User: The target is 2-keto-4-pentenoate hydratase from Hyphomicrobiales.

Target sequence: MKLATLKNGSRDGKLVIVSRDLTRYTDASFLAPNLQAALDDWRRIFPHLTALADSLEIGSVPSSRFHEHDAHSPLPRAYQRLGGGDAFVGPRDPIELAGKTRDAKIEAAVAVIVADVAMGATADAAKDAIALVVLSADTDLDAGHSGTSALSPVAVTPDELGDAWDGAVHLPLQAGTRSIASVGWTSFPKLIADAASTRPLGTGAIVRGAVEALSVSLGDTLRVEMKDKSGHSIFGAIERQVGRFEPA

Starting minibinder: SIIEKIEKKKEELIKAIKVLIMLIQILKENPDNREILLEHIESTIKKIAEVIKEIEEDEKKKKKKK

Modelled complex:
């Protein structure tokens, strides 16, 4: 199934289920008010989300047009992240360059959102703890400030990747003009088990895979997405306009 | 075929009924979301009624052709 968080004026937003073709959504807030709350009770809530997602596909529940610009990060207030920045923004928020800076470095990757992972968990247990897959684009700013971190507007359960998922994502990441196949070299079960060897991971933790760096310049539009074998967008797009920060 | 079309719609009907049961159970346990749940329940009931009518029409076509 595919999940998103819609902007609603709150910091956590509203949990929705998105159709596989990314054209429609249904309100899932009656199951859990936000994605973190769903993840905190994942065993109970997951079957209900799945049933609602199936109902959206057959048109049996109320639906609205899904617009990616209305989506926030799937986890707007992620409490833990391994790899990447800590200043979370929406997938459509602009990159704002400070001062006379004209360029930014972008780290693009696949990431996963995990349920609880015990200290010393095996790779198999770590694989079973992967709740959702997302895309990540992290900005590094030269002015000595931490950059912003964006996730794709849509998070998916691993089954949405079909035979392209075995604990790694065997589809190229489209980032700017690049098609990055090396994202398939990250074994998330191994990465998670290694990270949990000395401490547990809590539900809702984001684990970033191997990064590919690229550069964007003032006036560019950063686009990061992944398409299935049929050429259809899986996660929607991180799409950020690179502009000058203009103080009021 | 018409037979495959009818069987696919019967599968959709069973799924819609299961979701309706789930929504009613959630409404009983969590009345704070009453308006959203009633909207989903109403939409699901409308879909069930539509699929029943479509099955009845397709069964009628099956009988007329063979």
């Amino acid at each position: 199934m595919k999940l998103a968080t819609l902007k609603n004026g709150s910091r956590d937003g509203k949990l929705v289920i998105v159709s596989r073709d990314l054209t429609r959504y249904t309100d899932a807030s009656f199951l859990a008010p936000n994605l973190q709350a769903a993840l905190d009770d994942w065993r109970r809530i997951f079957p209900h989300l799945t049933a609602l997602a199936d109902s959206l596909e057959i048109g049996s529940v109320p639906s609205s047009r899904f617009h990616e610009h209305d989506a926030h990060s799937p986890l707007p207030r992620a409490y833990q992240r391994l790899g990447g920045g800590d200043a979370f923004v929406g997938p459509r928020d602009p990159i704002e360059l400070a001062g006379k800076t004209r360029d930014a470095k972008i780290e693009a990757a696949v990431a996963v959102i995990v349920a609880d992972v015990a200290m010393g968990a095996t790779a198999d247990a770590a694989k079973d703890a992967i709740a959702l897959v997302v895309l990540s684009a992290d900005t590094d700013l030269d002015a000595g400030h931490s950059g912003t971190s964006a996730l794709s507007p849509v998070a998916v359960t691993p089954d949405e990747l079909g035979d392209a998922w075995d604990g790694a994502v065997h589809l190229p990441l489209q980032a700017g003009t690049r098609s990055i196949a090396s994202v398939g070299w990250t074994s998330f079960p191994k990465l998670i088990a290694d990270a949990a060897s000395t401490r547990p991971l809590g539900t809702g933790a984001i684990v970033r895979g191997a990064v590919e760096a690229l550069s964007v310049s003032l006036g560019d539009t950063l686009r990061v997405e992944m398409k299935d074998k049929s050429g259809h967008s899986i996660f929607g797009a991180i799409e950020r306009q690179v502009g000058r920060f203009e103080p009021a | 075929s018409i037979i495959e079309k009818i069987e696919k719609k019967k599968e959709e009907l069973i799924k819609a009924i299961k979701v309706l049961i789930m929504l009613i159970q959630i409404l009983k346990e969590n009345p704070d979301n009453r308006e959203i749940l009633l909207e989903h329940i109403e939409s699901t009931i409308k879909k069930i009624a539509e699929v029943i009518k479509e099955i009845e029409e397709d069964e009628k076509k099956k009988k007329k052709k063979k």

Reply: Every structure and every change in binding described here is computed, not measured.

User: The first design is V19P/M22F. In the binder's first helix, V19 rests against target A51 and M22 against target H48. Is that a help, a hindrance or neither?

Reply: A large predicted hindrance, with no reliable placement on the target. Proline probably disrupts the helix, though the stiffer phenylalanine may contribute.

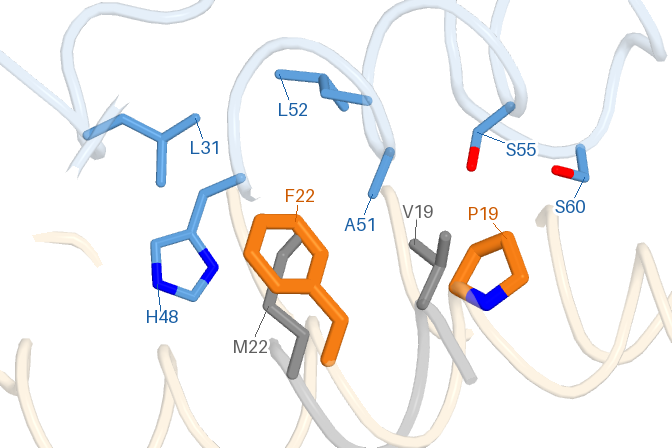
V19P/M22F near target H48, A51 and L52, with old side chains gray, new ones orange and target residues blue. The close-ups each come from a single predicted structure, whose polar contacts are dashed; only those that persist from model to model count as bonds in the text.

User: Binder E12, in the first helix, touches target I58, and L37, in the second, touches target F30. Would E12D/L37A improve on the starting design?

Reply: No, it is a predicted setback. Both shorter side chains only graze their partners, and binder E39 loses target P62. Binder I26 picks up target L31, but that apparently cannot replace the lost packing.

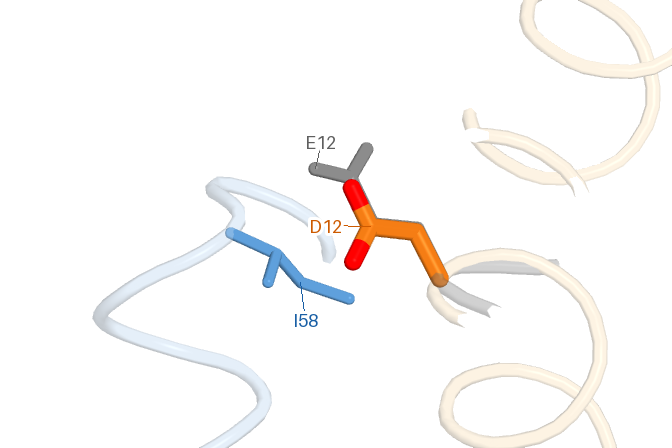
E12D beside target I58.

User: Binder T44, in the second helix, makes two hydrogen bonds to the backbone of target S60. What is the outcome of T44Y?

Reply: A reduction in predicted binding. Tyrosine hydrogen-bonds to target S55 and touches V61, but both bonds to S60 go, as does binder K47's bond to the target I58 backbone. The ring probably holds the helix away from this loop.

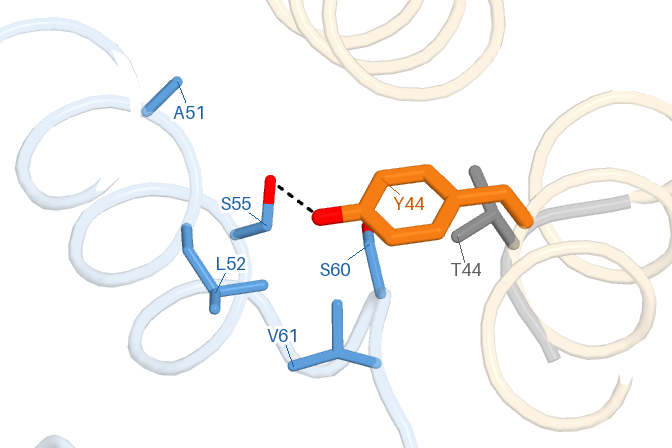
T44Y among target S55, S60 and V61.

User: Next door, binder S43 hydrogen-bonds to the target S60 backbone and nestles against V61 and P62. What is your verdict on S43D?

Reply: A major hindrance in the prediction, leaving no dependable pose. A snug site beside a backbone carbonyl likely suits a small hydroxyl much better than a negative charge.

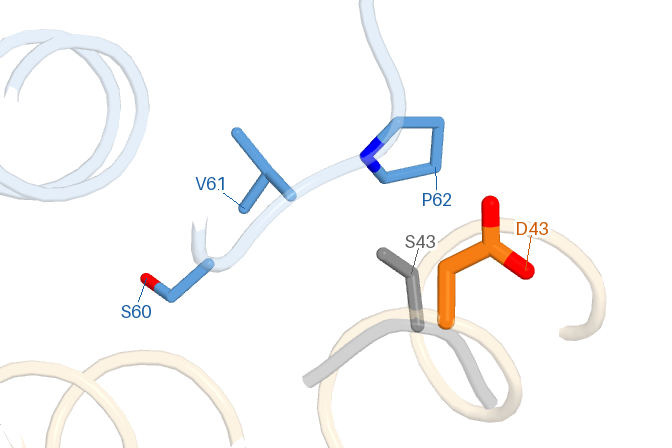
S43D beside target S60, V61 and P62.

User: Binder I26, in the first helix, touches target F30, while I36, in the second, touches target D27 and F30. Would switching to I26V/I36D help?

Reply: No, the model shows a setback. V26 meets target L31 instead, and D36 sits close to target D27. Repulsion between the acids is a plausible cause, but both mutations also give up contact with target F30.

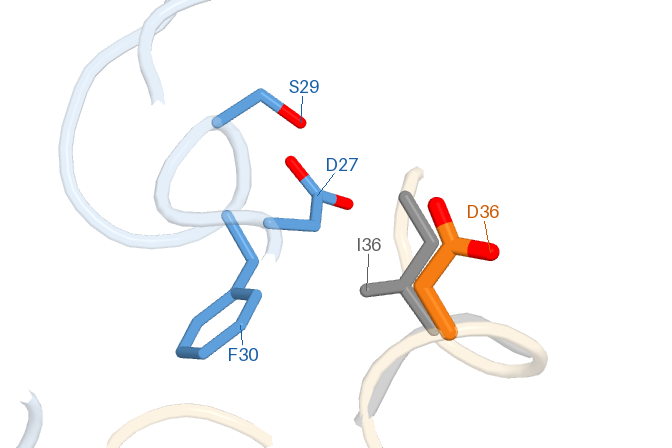
I36D near target D27, S29 and F30.

User: In the first helix, binder K15 has no steady target contact, and V19 touches only target A51. What does K15I/V19M do?

Reply: It improves predicted binding and becomes the current lead. I15 lies against target D54 and I58, while M19 reaches target A51, L52, S55 and V61. Binder M22 also gains target A51. Broader nonpolar contact along the target helix seems to outweigh the loss of binder H40's hydrogen bond to the target D27 backbone.

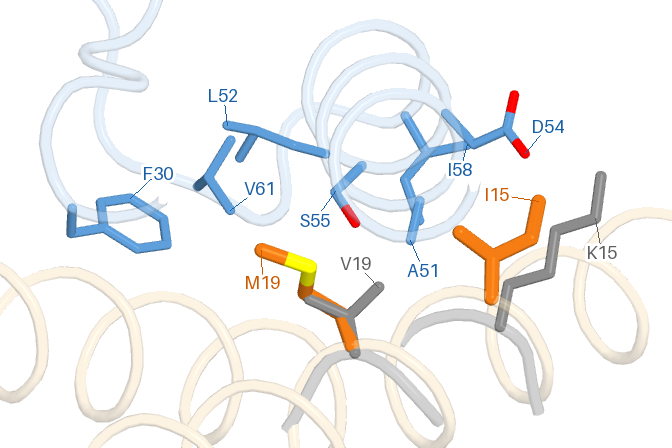
K15I/V19M facing target A51, L52, D54, S55, I58 and V61.

User: Binder N33, in the loop between the helices, touches target F30. Does N33Y help or hinder the current lead?

Reply: It is predicted to hinder greatly, and no convincing complex emerges. The loop may lack room for a ring, or depend on asparagine for its shape.

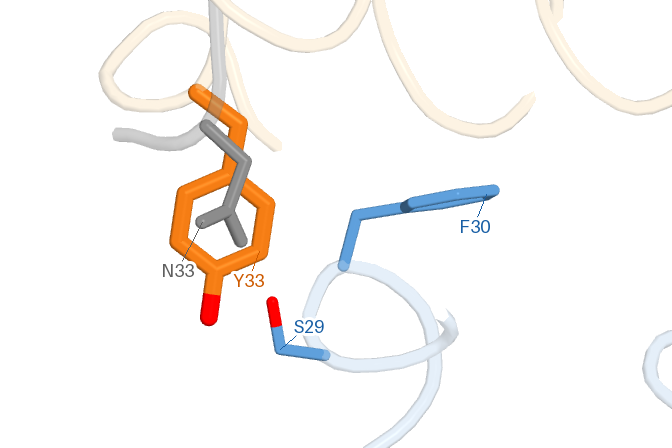
N33Y near target S29 and F30, with the variant laid onto the earlier pose.

User: Binder I36 sits against target D27 and F30, and S43 bonds to the target S60 backbone. Would I36T/S43R beat the current lead?

Reply: No, it is computed to be a step back. T36 keeps target F30 but loses D27. R43 bonds to the target G59 backbone instead, while lying along S60, V61 and P62. Either the reduced packing or the displaced bond could be responsible.

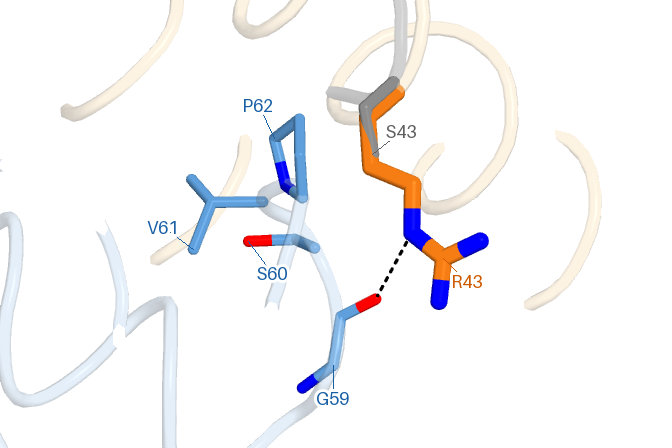
S43R beside target G59, S60, V61 and P62.

User: Binder I15 touches target D54 and I58, and I36 touches target D27 and F30. How does I15K/I36L turn out?

Reply: No meaningful shift is predicted, so the current lead stays. K15 only brushes target D54, while L36 keeps both partners. Binder H40 regains its bond to target D27, and M22 loses target A51. This hints that M19 supplies much of the earlier gain, though the two mutations here could offset each other.

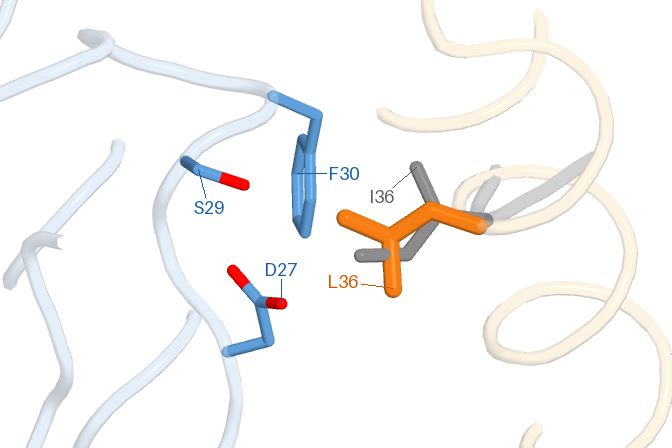
I36L near target D27, S29 and F30.

User: What about S43L, which replaces the binder serine bonded to the target S60 backbone? Help, hindrance or neither?

Reply: A severe hindrance to modelled binding. Leucine touches only target P62, and binder H40 loses its hydrogen bond to target T26. Taken with aspartate and arginine, this suggests the site prefers a small, neutral hydrogen-bond donor.

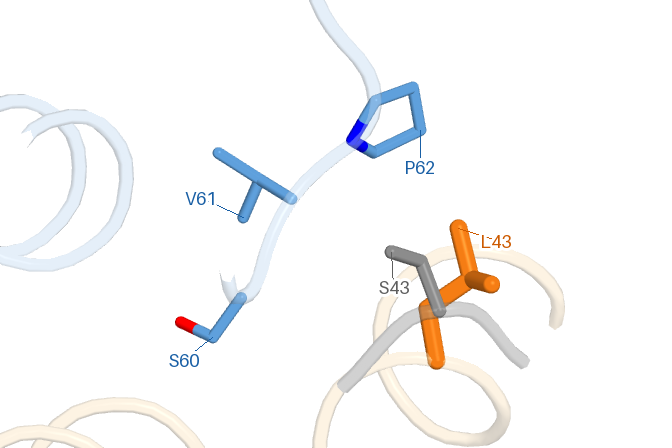
S43L beside target S60, V61 and P62.

User: Binder M19 spans target A51, L52, S55 and V61, and M22 touches target H48 and A51. Would M19A/M22R be an upgrade?

Reply: No, a predicted setback. A19 hardly reaches target S55, while R22 touches target P47 and hydrogen-bonds to H48. Binder I26 gains target L31 and H48, but binder L23, H40 and S43 each lose an interaction. Vacating methionine's space at 19 is a likely cost, though arginine's part cannot be separated.

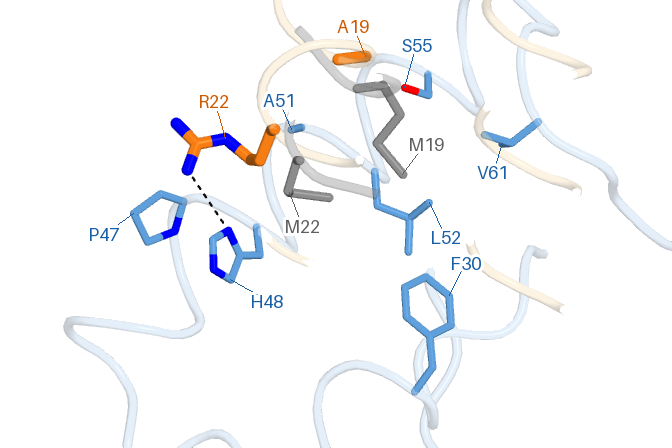
M19A/M22R near target P47, H48, A51, L52 and S55.

User: Binder I26 and L37 both lean on target F30. What is the outcome of I26H/L37I?

Reply: Predicted binding falls, and the binder sits differently. H26 bonds to the backbone of target G59 and V61 and touches P62, while I37 meets target S60. Both leave target F30, suggesting that the new bonds are a poor trade for nonpolar cover on that ring.

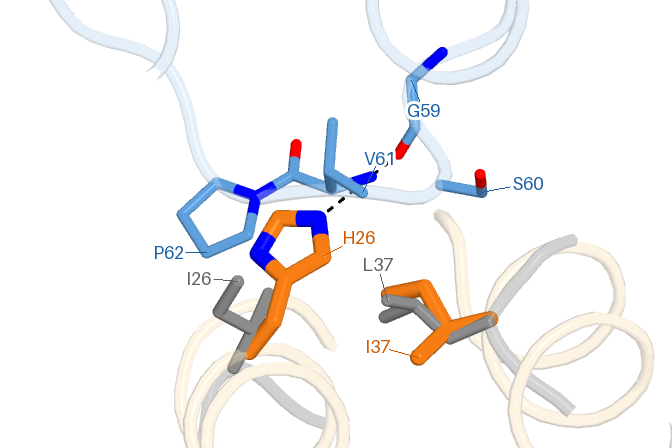
I26H/L37I near target G59, S60, V61 and P62, with the old binder laid onto the new pose.

User: Binder L23, in the first helix, touches target F30, and I36 touches target D27 and F30. Your verdict on L23A/I36V?

Reply: A large hindrance in the model, with no trustworthy binding position. Shortening both side chains probably weakens the cradle around target F30, and may loosen the binder's own core.

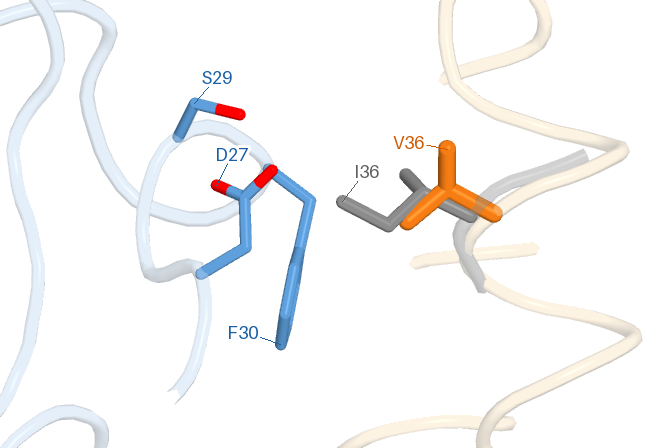
I36V near target D27, S29 and F30, with the variant laid onto the earlier pose.

User: Would N33T, replacing the binder's loop asparagine against target F30, improve on the current lead?

Reply: No, it is expected to bind less well. Threonine still touches target F30, so the contacts do not explain the drop.

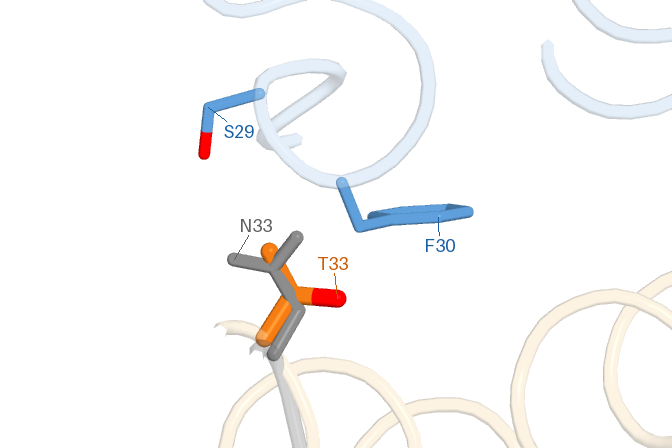
N33T beside target S29 and F30.

User: Binder A16, in the first helix, only skims target I58 and S60. What happens with A16W?

Reply: A large reduction in predicted binding. The binder adopts another pose, with W16 against target P62. The original arrangement probably has no room for so bulky a side chain.

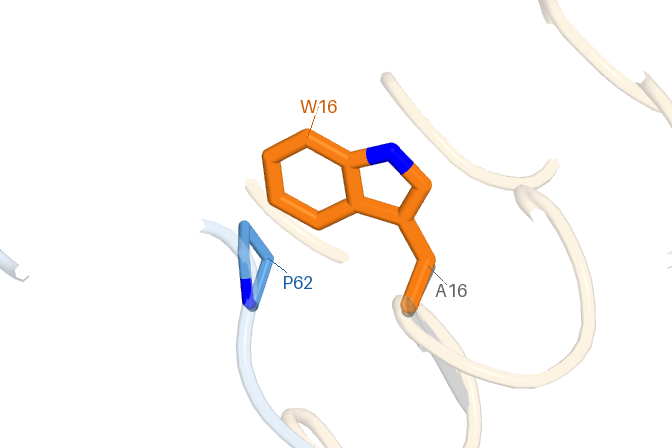
A16W beside target P62, with the old binder laid onto the new pose.

User: Does N33V, at the binder's loop contact with target F30, help, hinder or neither?

Reply: It hinders, by prediction. Valine keeps the contact, binder H40 regains its bond to target D27, and E39 loses target P62. Since tyrosine, threonine and valine all fall short, asparagine may matter mainly for loop geometry.

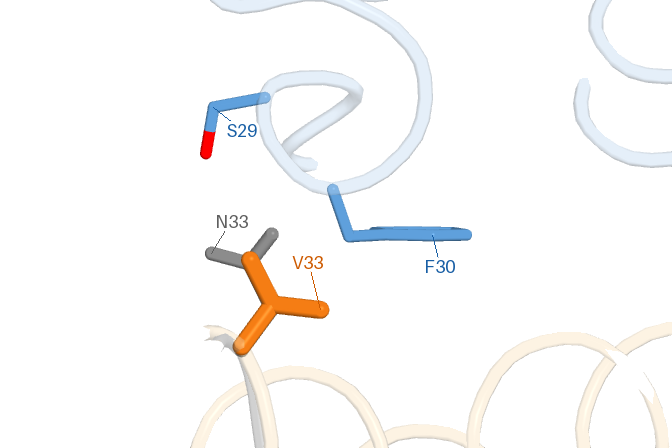
N33V beside target S29 and F30.

User: Binder I26 rests on target F30. Would I26F improve on the current lead?

Reply: No, it is a major predicted setback, with no credible docked arrangement. Designs carrying valine or histidine here also lose ground, albeit with second mutations, so isoleucine's size and shape may fit best.

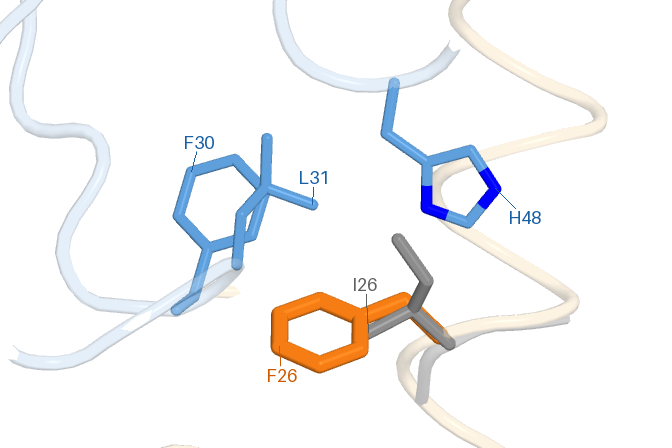
I26F near target F30, L31 and H48, with the variant laid onto the earlier pose.

User: Binder H40, in the second helix, hydrogen-bonds to target T26 and touches F30, V61 and P62. What is the outcome of H40Y?

Reply: A large improvement in predicted binding, making this the current lead. Tyrosine keeps those interactions, bonds to the target D27 backbone and reaches target L52. Binder S43 loses target V61, and T44 keeps only its backbone-to-backbone bond with target S60. The longer ring probably fills this nonpolar hollow better while bringing a hydroxyl to its polar edge.

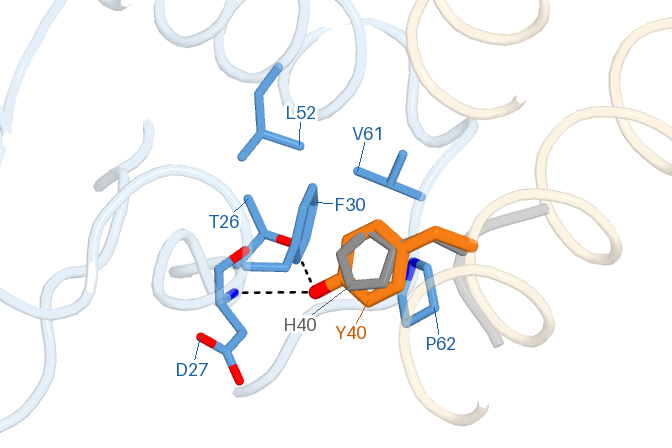
H40Y among target T26, D27, F30, L52, V61 and P62.

User: Which design is best overall?

Reply: K15I/V19M/H40Y, which has a confidently modelled interface and is predicted to bind far better than the start.

Final sequence: SIIEKIEKKKEELIIAIKMLIMLIQILKENPDNREILLEYIESTIKKIAEVIKEIEEDEKKKKKKK

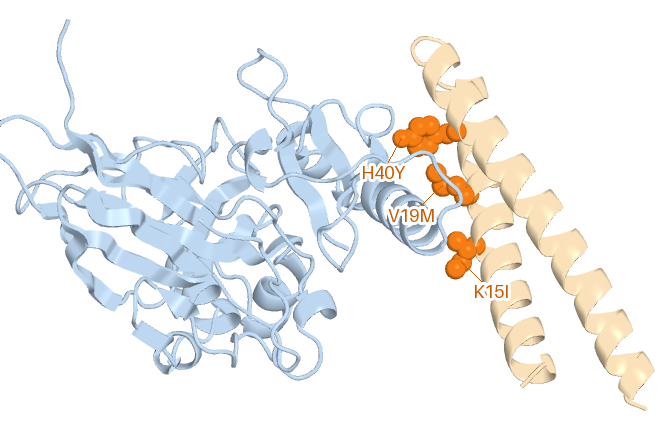
The final complex, with the target pale blue, the binder pale orange and the side chains that differ from the start as orange spheres.

User: What does this target want from a binder?

Reply: The predictions favor tyrosine at binder position 40, packed among target F30, L52, V61 and P62 and hydrogen-bonded to T26 and D27. Along the target helix, they favor a long, flexible nonpolar residue at binder 19, flanked by M22 and I15, though 15 seems less critical. Target F30 is best surrounded by aliphatic side chains at binder 23, 26, 36 and 37, with asparagine kept at 33. The target loop around S60 suits the small hydroxyl residues S43 and T44, with binder K47 bonding to the target I58 backbone.

The predictions argue against bulk at binder 16, 26, 33, 43 and 44, and against an acid at 43. Evidence from paired mutations, which is less certain, also discourages proline in the first helix, an acid facing target D27, and shortening the side chains at binder 19 or around target F30.